# Side-chain swaps in a minibinder against a Streptomyces carbohydrate binding domain protein

The target is a carbohydrate binding domain protein from an unclassified Streptomyces.

Target sequence, possibly one domain of the protein: MPSSDRYTNTSVAAAAVTNFESGTGAWSTGAQASAMAQSTEQAHESANSLKLTRSATATGYMVVSGNTDYPVAASTAYILDWWMYANSTAAVYRIDTDWYTSGQAYISTTTGTNVTCTQNAWTHAGPFTITSAATAAFARPALIAVSGSSTGDLVYLDEIYLYQRLWRHQLPMLQSMNRAATR

Starting minibinder: MALTEEQKAEHRAETKKALAKEQGKLLAEDLSDEIAAGASGEELGELIKNHANFVVSVFETVDKR

The two are predicted to dock like this:
Amino acid sequence: MPSSDRYTNTSVAAAAVTNFESGTGAWSTGAQASAMAQSTEQAHESANSLKLTRSATATGYMVVSGNTDYPVAASTAYILDWWMYANSTAAVYRIDTDWYTSGQAYISTTTGTNVTCTQNAWTHAGPFTITSAATAAFARPALIAVSGSSTGDLVYLDEIYLYQRLWRHQLPMLQSMNRAATR
Amino acid sequence: MALTEEQKAEHRAETKKALAKEQGKLLAEDLSDEIAAGASGEELGELIKNHANFVVSVFETVDKR
């Protein structure tokens, strides 16, 4: 077996980015959140989560990851998966993924899938397959408030993983060379 | 509020089932594409092996949460 890293770490983000045990890291609020905090009030696997407070009722950004927290290869498939806990009766959230170049220039956005939360319970969101843009070097997953939540409502995020899918984008040249040779 | 160990185990199992289902869909799509492109049996075997390795790695990550 080649000494690829597909066995040792499929998550692109460091644990501290995804589990909030060391604070909120480089996550930053968008216009639809009035507050963000590390919280022990609700946590999925460990002691802490990212607590967000709704600032309005419009659709839009609640929070976005730090600029370099989710490094990616270009044109590569990933699996996005996370957990959220909402106190709203039927809040709908999604994660959109903003793609950026190595120089931090915006490329495009992959719009995520809407997920309806179960009130006062952890809702598993995902897994969702997304493909990075052709020149992407960084992903910025962003929680989008869609509907069903009001000013002052809470949502807690935890375990925001982006798993690299290895096959289609790790070996494309070898696959193409083999198929060309055997056709 | 912190989840109990039993709740964590249930959520890990839920996550693994969901990831396995998504990976199975992706494998089917990849096999279909590679067959259409004329992939050899050896190439298809390597594709299947790489998908299996991905599942093992992701399940190990889920279990370490």

All structures and binding effects described here are computed predictions, not experimental findings.

## 1. A39I

Between the A39I candidate and the parent sequence (the best design so far, here the starting one), neither is predicted to be the better binder. Binder A39 lies in the loop between the two helices and only grazes target R179, and the larger isoleucine finds no lasting partner. Contacts shift along helix 2 with no net effect, and the swap is not kept.

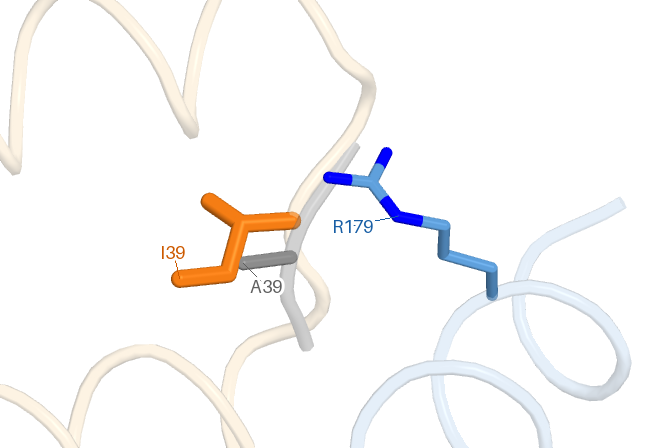
A39I near target R179, with the old side chain in gray, the new one in orange and target residues in blue. Dashes in these pictures mark polar contacts in a single prediction; some don't hold up in repeat predictions, and the text doesn't count them.

## 2. A18F

In the A18F candidate, predicted recognition of the target is far poorer. Binder A18, in helix 1, rests against target P127, whereas the phenylalanine version cannot be placed on the target with confidence. The likely explanation is that the helix passes so close to the proline that a methyl group fits and an aromatic ring does not. Alanine stays.

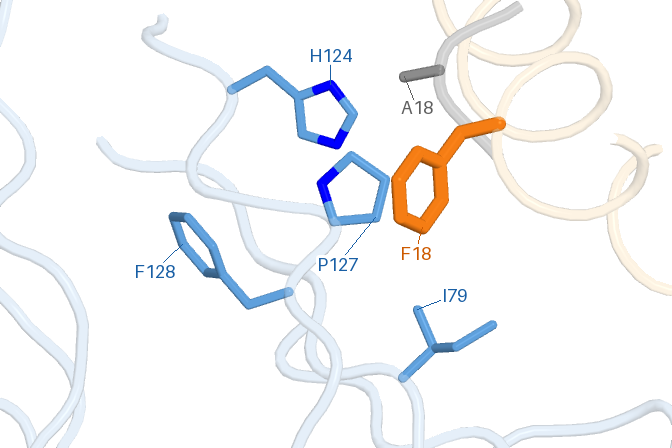
A18F with target I79, H124, P127 and F128.

## 3. Q23V

With Q23V installed, the design is expected to be a superior binder. Position 23, in binder helix 1, only brushes target I79 as either glutamine or valine. Elsewhere, binder T15 gains a hydrogen bond to target W83, while the losses include the salt bridge from binder D33 to target R168. A small nonpolar side chain may suit the neighboring isoleucine, but the contacts do not clearly explain the gain. This candidate becomes the parent sequence.

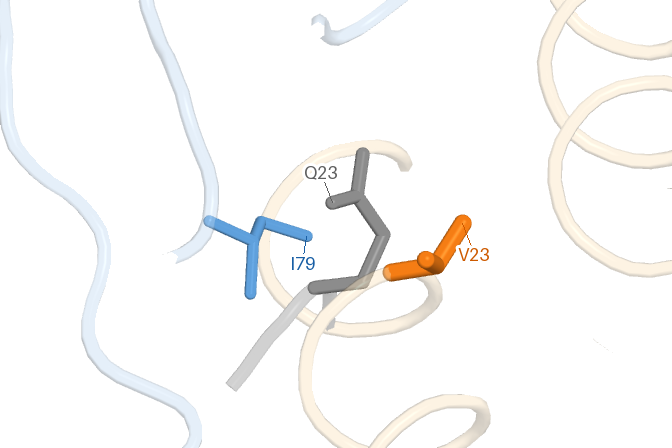
Q23V beside target I79.

## 4. K8H

The K8H candidate underperforms the parent sequence in predicted binding. Binder K8, in helix 1, lies against target E45 and hydrogen-bonds to its backbone. Histidine still touches E45 but bonds to the backbone of target H44 instead. Binder R12 also loses its packing against E45, and binder R65 loses its salt bridge to target E159. A long, flexible, positive side chain appears to suit this acidic patch better than a shorter, mostly neutral ring, and lysine is retained.

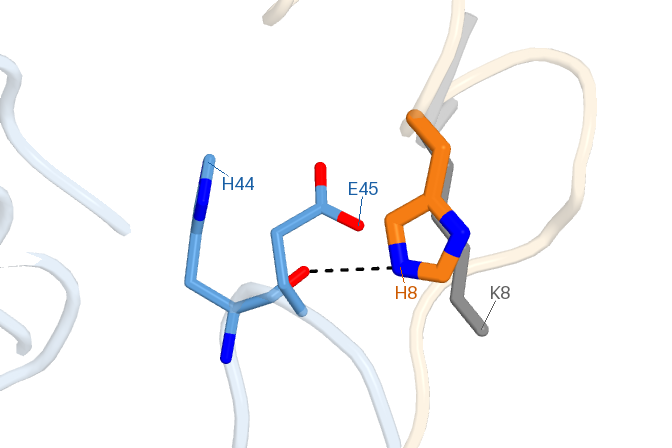
K8H with target H44 and E45.

## 5. F54L

The F54L swap is predicted to hurt binding. Binder F54, in helix 2, spreads its ring across target I79, Y163, Q164 and R165, and leucine reaches only R165. Binder T15 also loses its bond to target W83, and binder D30 and E34 come away from target W167. Since leucine is also hydrophobic, the site seems to need the size and flat face of the ring. The swap is dropped.

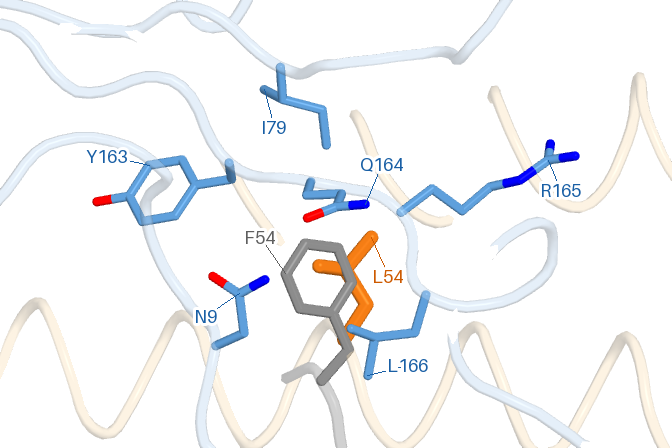
F54L with target I79, Y163, Q164 and R165 among the surrounding residues.

## 6. L3R, K8N and F54L

Combining L3R, K8N and F54L puts predicted binding far below that of the parent sequence. In the parent, L3 of the binder's N-terminal loop nestles against target H44 and W122, K8 holds target E45, and F54 covers the patch around target I79 and Y163. No reliable bound arrangement emerges for the candidate. F54L is unfavorable alone, and the other swaps plausibly add to the cost by charging a nonpolar contact and removing the lysine's reach and charge. Their shares cannot be separated, and none is kept.

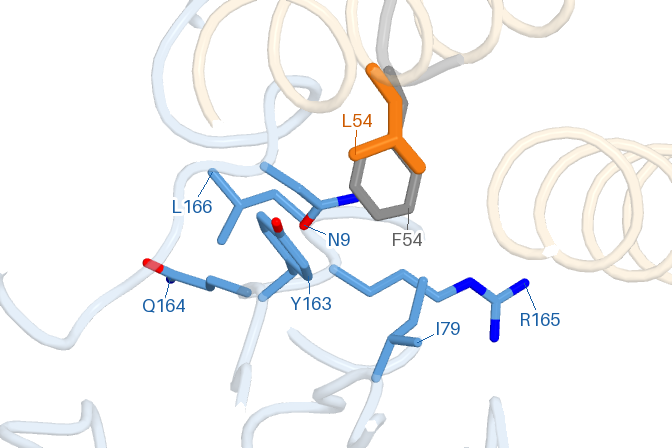
The F54L swap of this candidate, with target I79, Y163, Q164 and R165.

## 7. N50D

Of the parent sequence and the N50D candidate, the candidate is the better predicted binder. In the parent, N50 of binder helix 2 only skims target L166 and W167, whereas aspartate settles against W167. Binder F54 adds a contact with target T10, while binder D30 and E34 lose theirs with W167. A negative charge may be welcome near target R165 and R168, although D50 forms no salt bridge. N50D joins Q23V in the parent sequence.

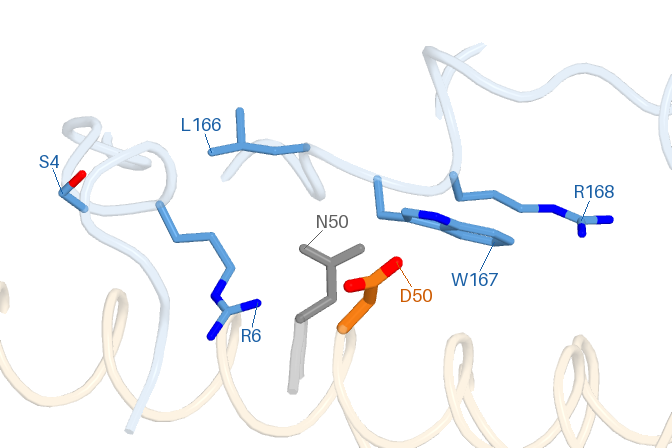
N50D with target S4, R6, L166, W167 and R168.

## 8. E34R

In the E34R candidate, modelled recognition of the target is about the same as the parent's. Binder E34, in helix 1, forms salt bridges with target R168 and R179. Arginine gives these up and hydrogen-bonds to target H169, and binder H51 loses its hydrogen bond to target R165. The tolerance of a charge reversal suggests that the salt bridges contribute little, or that the new bond offsets them. The parent sequence is unchanged.

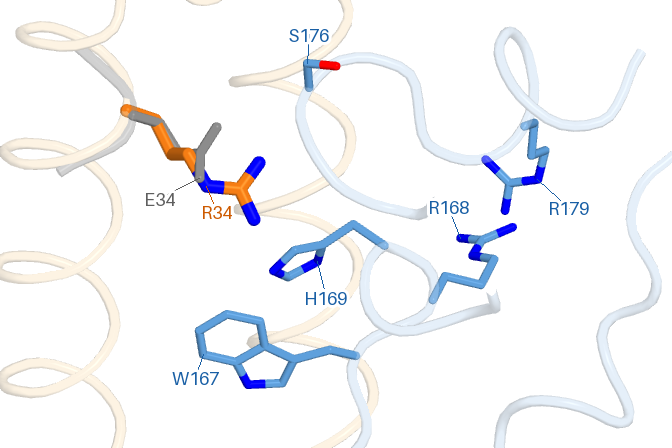
E34R with target W167, R168, H169, S176 and R179.

## 9. K8Y

With K8Y installed, the design is predicted to be a much inferior binder. Tyrosine lies against target H44 and E45 and hydrogen-bonds to the backbone of target S46, replacing the lysine's bond to the E45 backbone. Binder M1 loses its backbone hydrogen bond to target Q42, and binder D50 and F54 lose contact with target W167 and T10, respectively. As with histidine, the ring touches the target loop but seems a poor substitute for a slender, charged chain. Lysine stays.

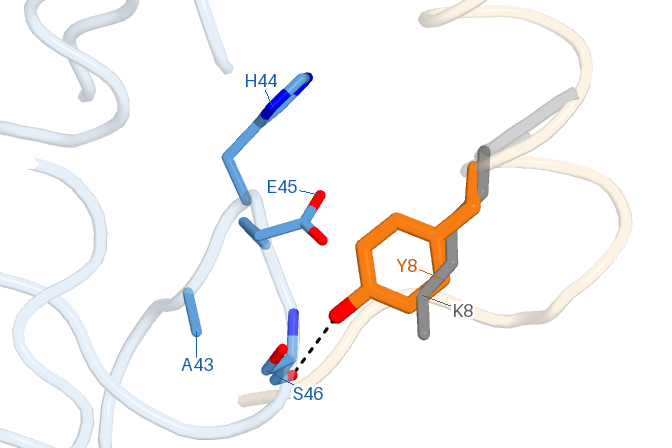
K8Y with target A43, H44, E45 and S46.

## 10. E14L, G38D and F54R

The candidate carrying E14L, G38D and F54R falls far short of the parent sequence in predicted binding. Binder E14 in helix 1 only grazes target W83 and H124, binder G38 in the connecting loop only grazes target R183, and neither replacement holds a contact. Arginine at binder position 54 loses target T10, I79, Y163 and Q164, retaining only R165, whose positive charge it now sits beside. Binder L19 also leaves target D81, and binder H51 leaves R165. Lost ring packing and charge repulsion make F54R the likeliest cause, though it is not tested alone. All three swaps are discarded.

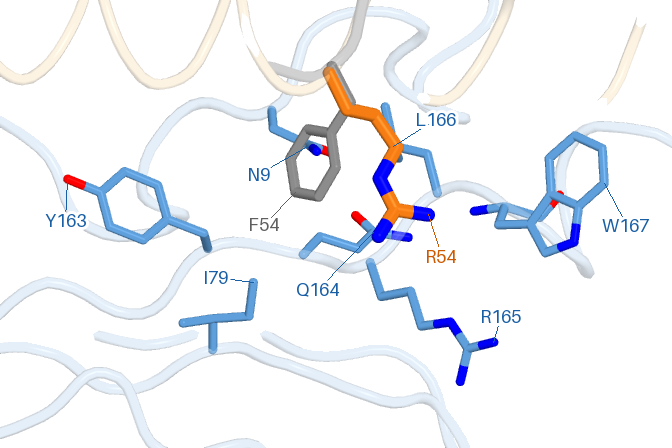
The F54R swap of this candidate, with target I79, Y163, Q164, R165 and W167.

## 11. R65Q

The R65Q swap is predicted to be roughly neutral for binding. The binder's C-terminal R65 lies against target E45 and E159 and forms a salt bridge with the latter. Glutamine still touches both, and it adds packing and a hydrogen bond with target Y161. Some polar contacts elsewhere lapse, including that of binder T15 with target W83. A neutral polar side chain can apparently stand in for the charge here, but with no advantage, so R65 remains.

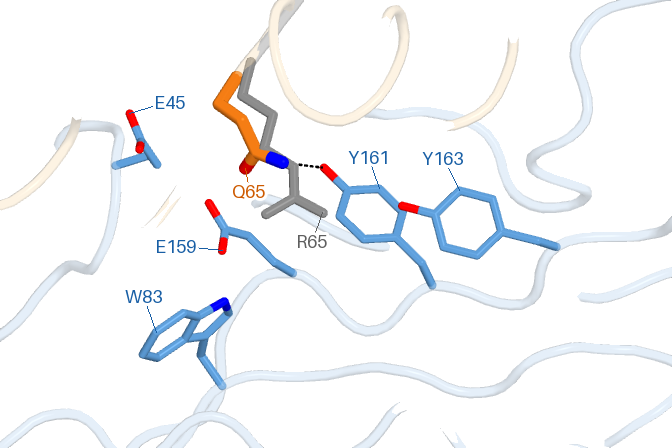
R65Q with target E45, W83, E159, Y161 and Y163.

## 12. K8P

The K8P candidate ranks far below the parent sequence in predicted binding. Where binder K8 grips target E45, proline leaves the design without a dependable placement on the target. It has neither the lysine's reach nor its charge, and because it cannot donate a backbone hydrogen bond, it may also distort helix 1. The swap is not carried forward.

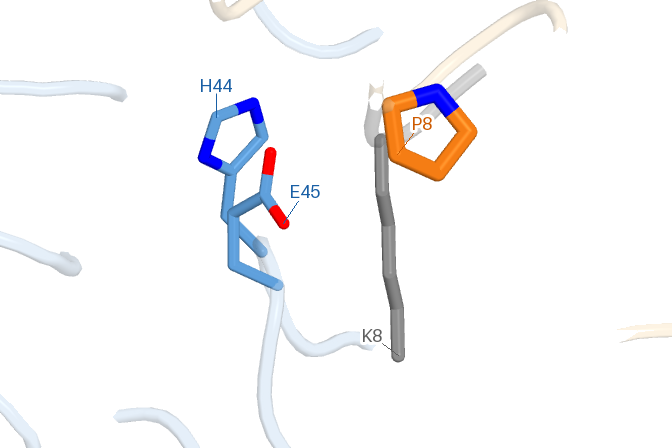
K8P with target H44 and E45.

## 13. T15V

Of the parent sequence and the T15V candidate, the parent is expected to bind better. Binder T15, in helix 1, rests against target H124 and hydrogen-bonds to target W83. Valine has nearly the same shape and touches both residues, but it lacks the hydroxyl needed for the bond. Binder L19 and E22 also lose contact with target D81 and I79, respectively. A small polar side chain therefore seems preferable, although the bond lapses without penalty in the R65Q candidate and may be only part of the reason. Threonine is retained.

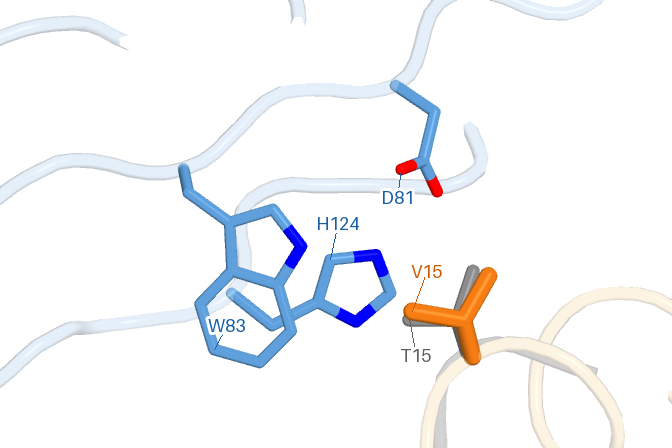
T15V with target D81, W83 and H124.

## 14. E29K, I48V and K49L

With E29K, I48V and K49L together, predicted recognition of the target is better. Position 29 lies in binder helix 1 and positions 48 and 49 in helix 2, and none keeps a persistent contact with the target before or after. The hydrogen bond from binder T15 to target W83 is lost, so the contacts do not explain the gain. An effect on the binder's own fold or surface charge is possible, but no single swap can be credited. All three enter the parent sequence.

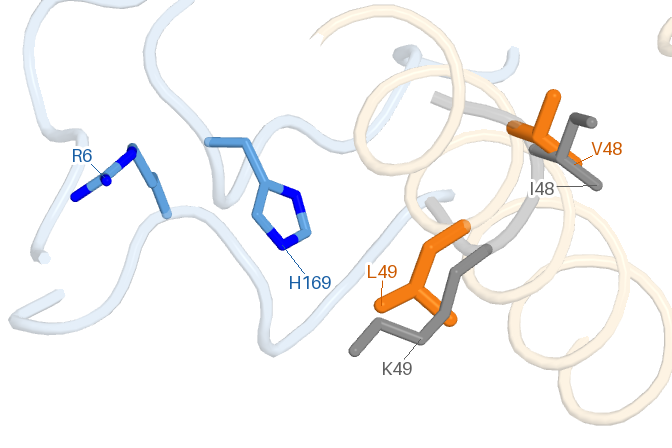
K49L and I48V with target R6 and H169.

## 15. E34R

With E34R installed in this updated parent sequence, the design is predicted to be a superior binder. Binder E34 no longer has the salt bridges it made in candidate 8, and arginine finds no stable partner on the target either. Binder T15 regains its hydrogen bond to target W83. The swap may fare differently now because the glutamate has no contacts to lose, but the source of the gain is unclear. E34R is kept.

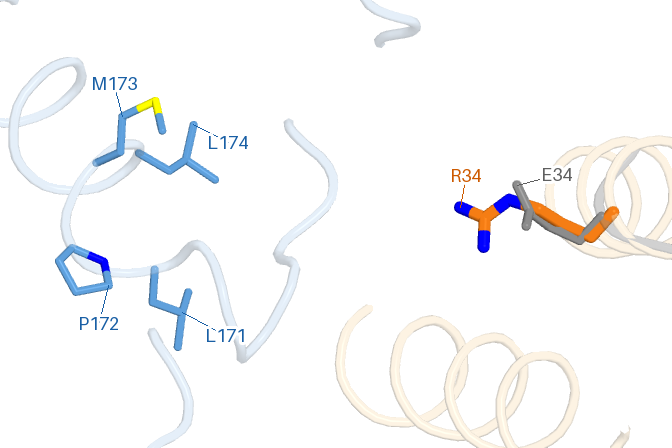
E34R with target L171, P172, M173 and L174.

## What the target wants from a binder

The best design overall carries Q23V, E29K, E34R, I48V, K49L and N50D. It is predicted to bind far better than the starting design, with a confidently modelled interface.

Final minibinder: MALTEEQKAEHRAETKKALAKEVGKLLAKDLSDRIAAGASGEELGELVLDHANFVVSVFETVDKR

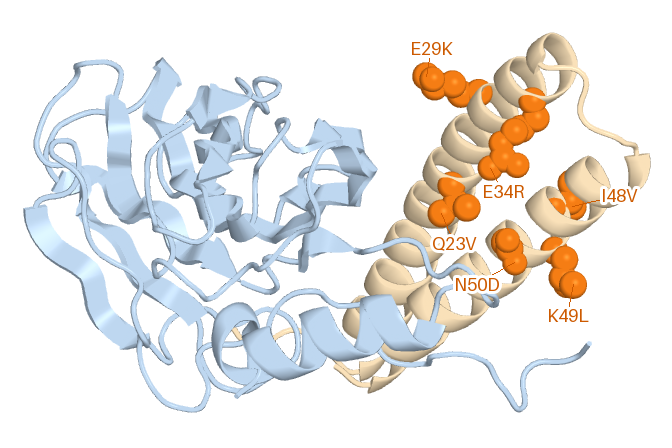
The final complex, with the target in pale blue, the binder in pale orange and the side chains that differ from the start as orange spheres.

Along binder helix 1, the predictions favor a long, positive side chain at position 8 for target E45, a small hydroxyl-bearing one at 15 for target W83 and H124, and a very small one at 18 against target P127. In helix 2, they favor an aromatic ring at 54 over target T10, I79 and Y163 to R165, and aspartate over asparagine at 50 beside target W167. Either arginine or glutamine serves at binder position 65.

Other modelled contacts are not tested individually. Binder L3 meets target H44 and W122, binder H11 and R12 engage target H44 and E45, and binder E22 bonds to target T129. Binder L19, L26, L47, V58 and T61 supply packing, while binder D30 and H51 hold target R165.

The predictions argue against bulk at binder position 18, histidine, tyrosine or proline at 8, valine at 15, and leucine or probably a positive charge at 54. They favor leaving these anchors intact and varying the positions around them, where the gains arise with little direct contact and can depend on the rest of the sequence.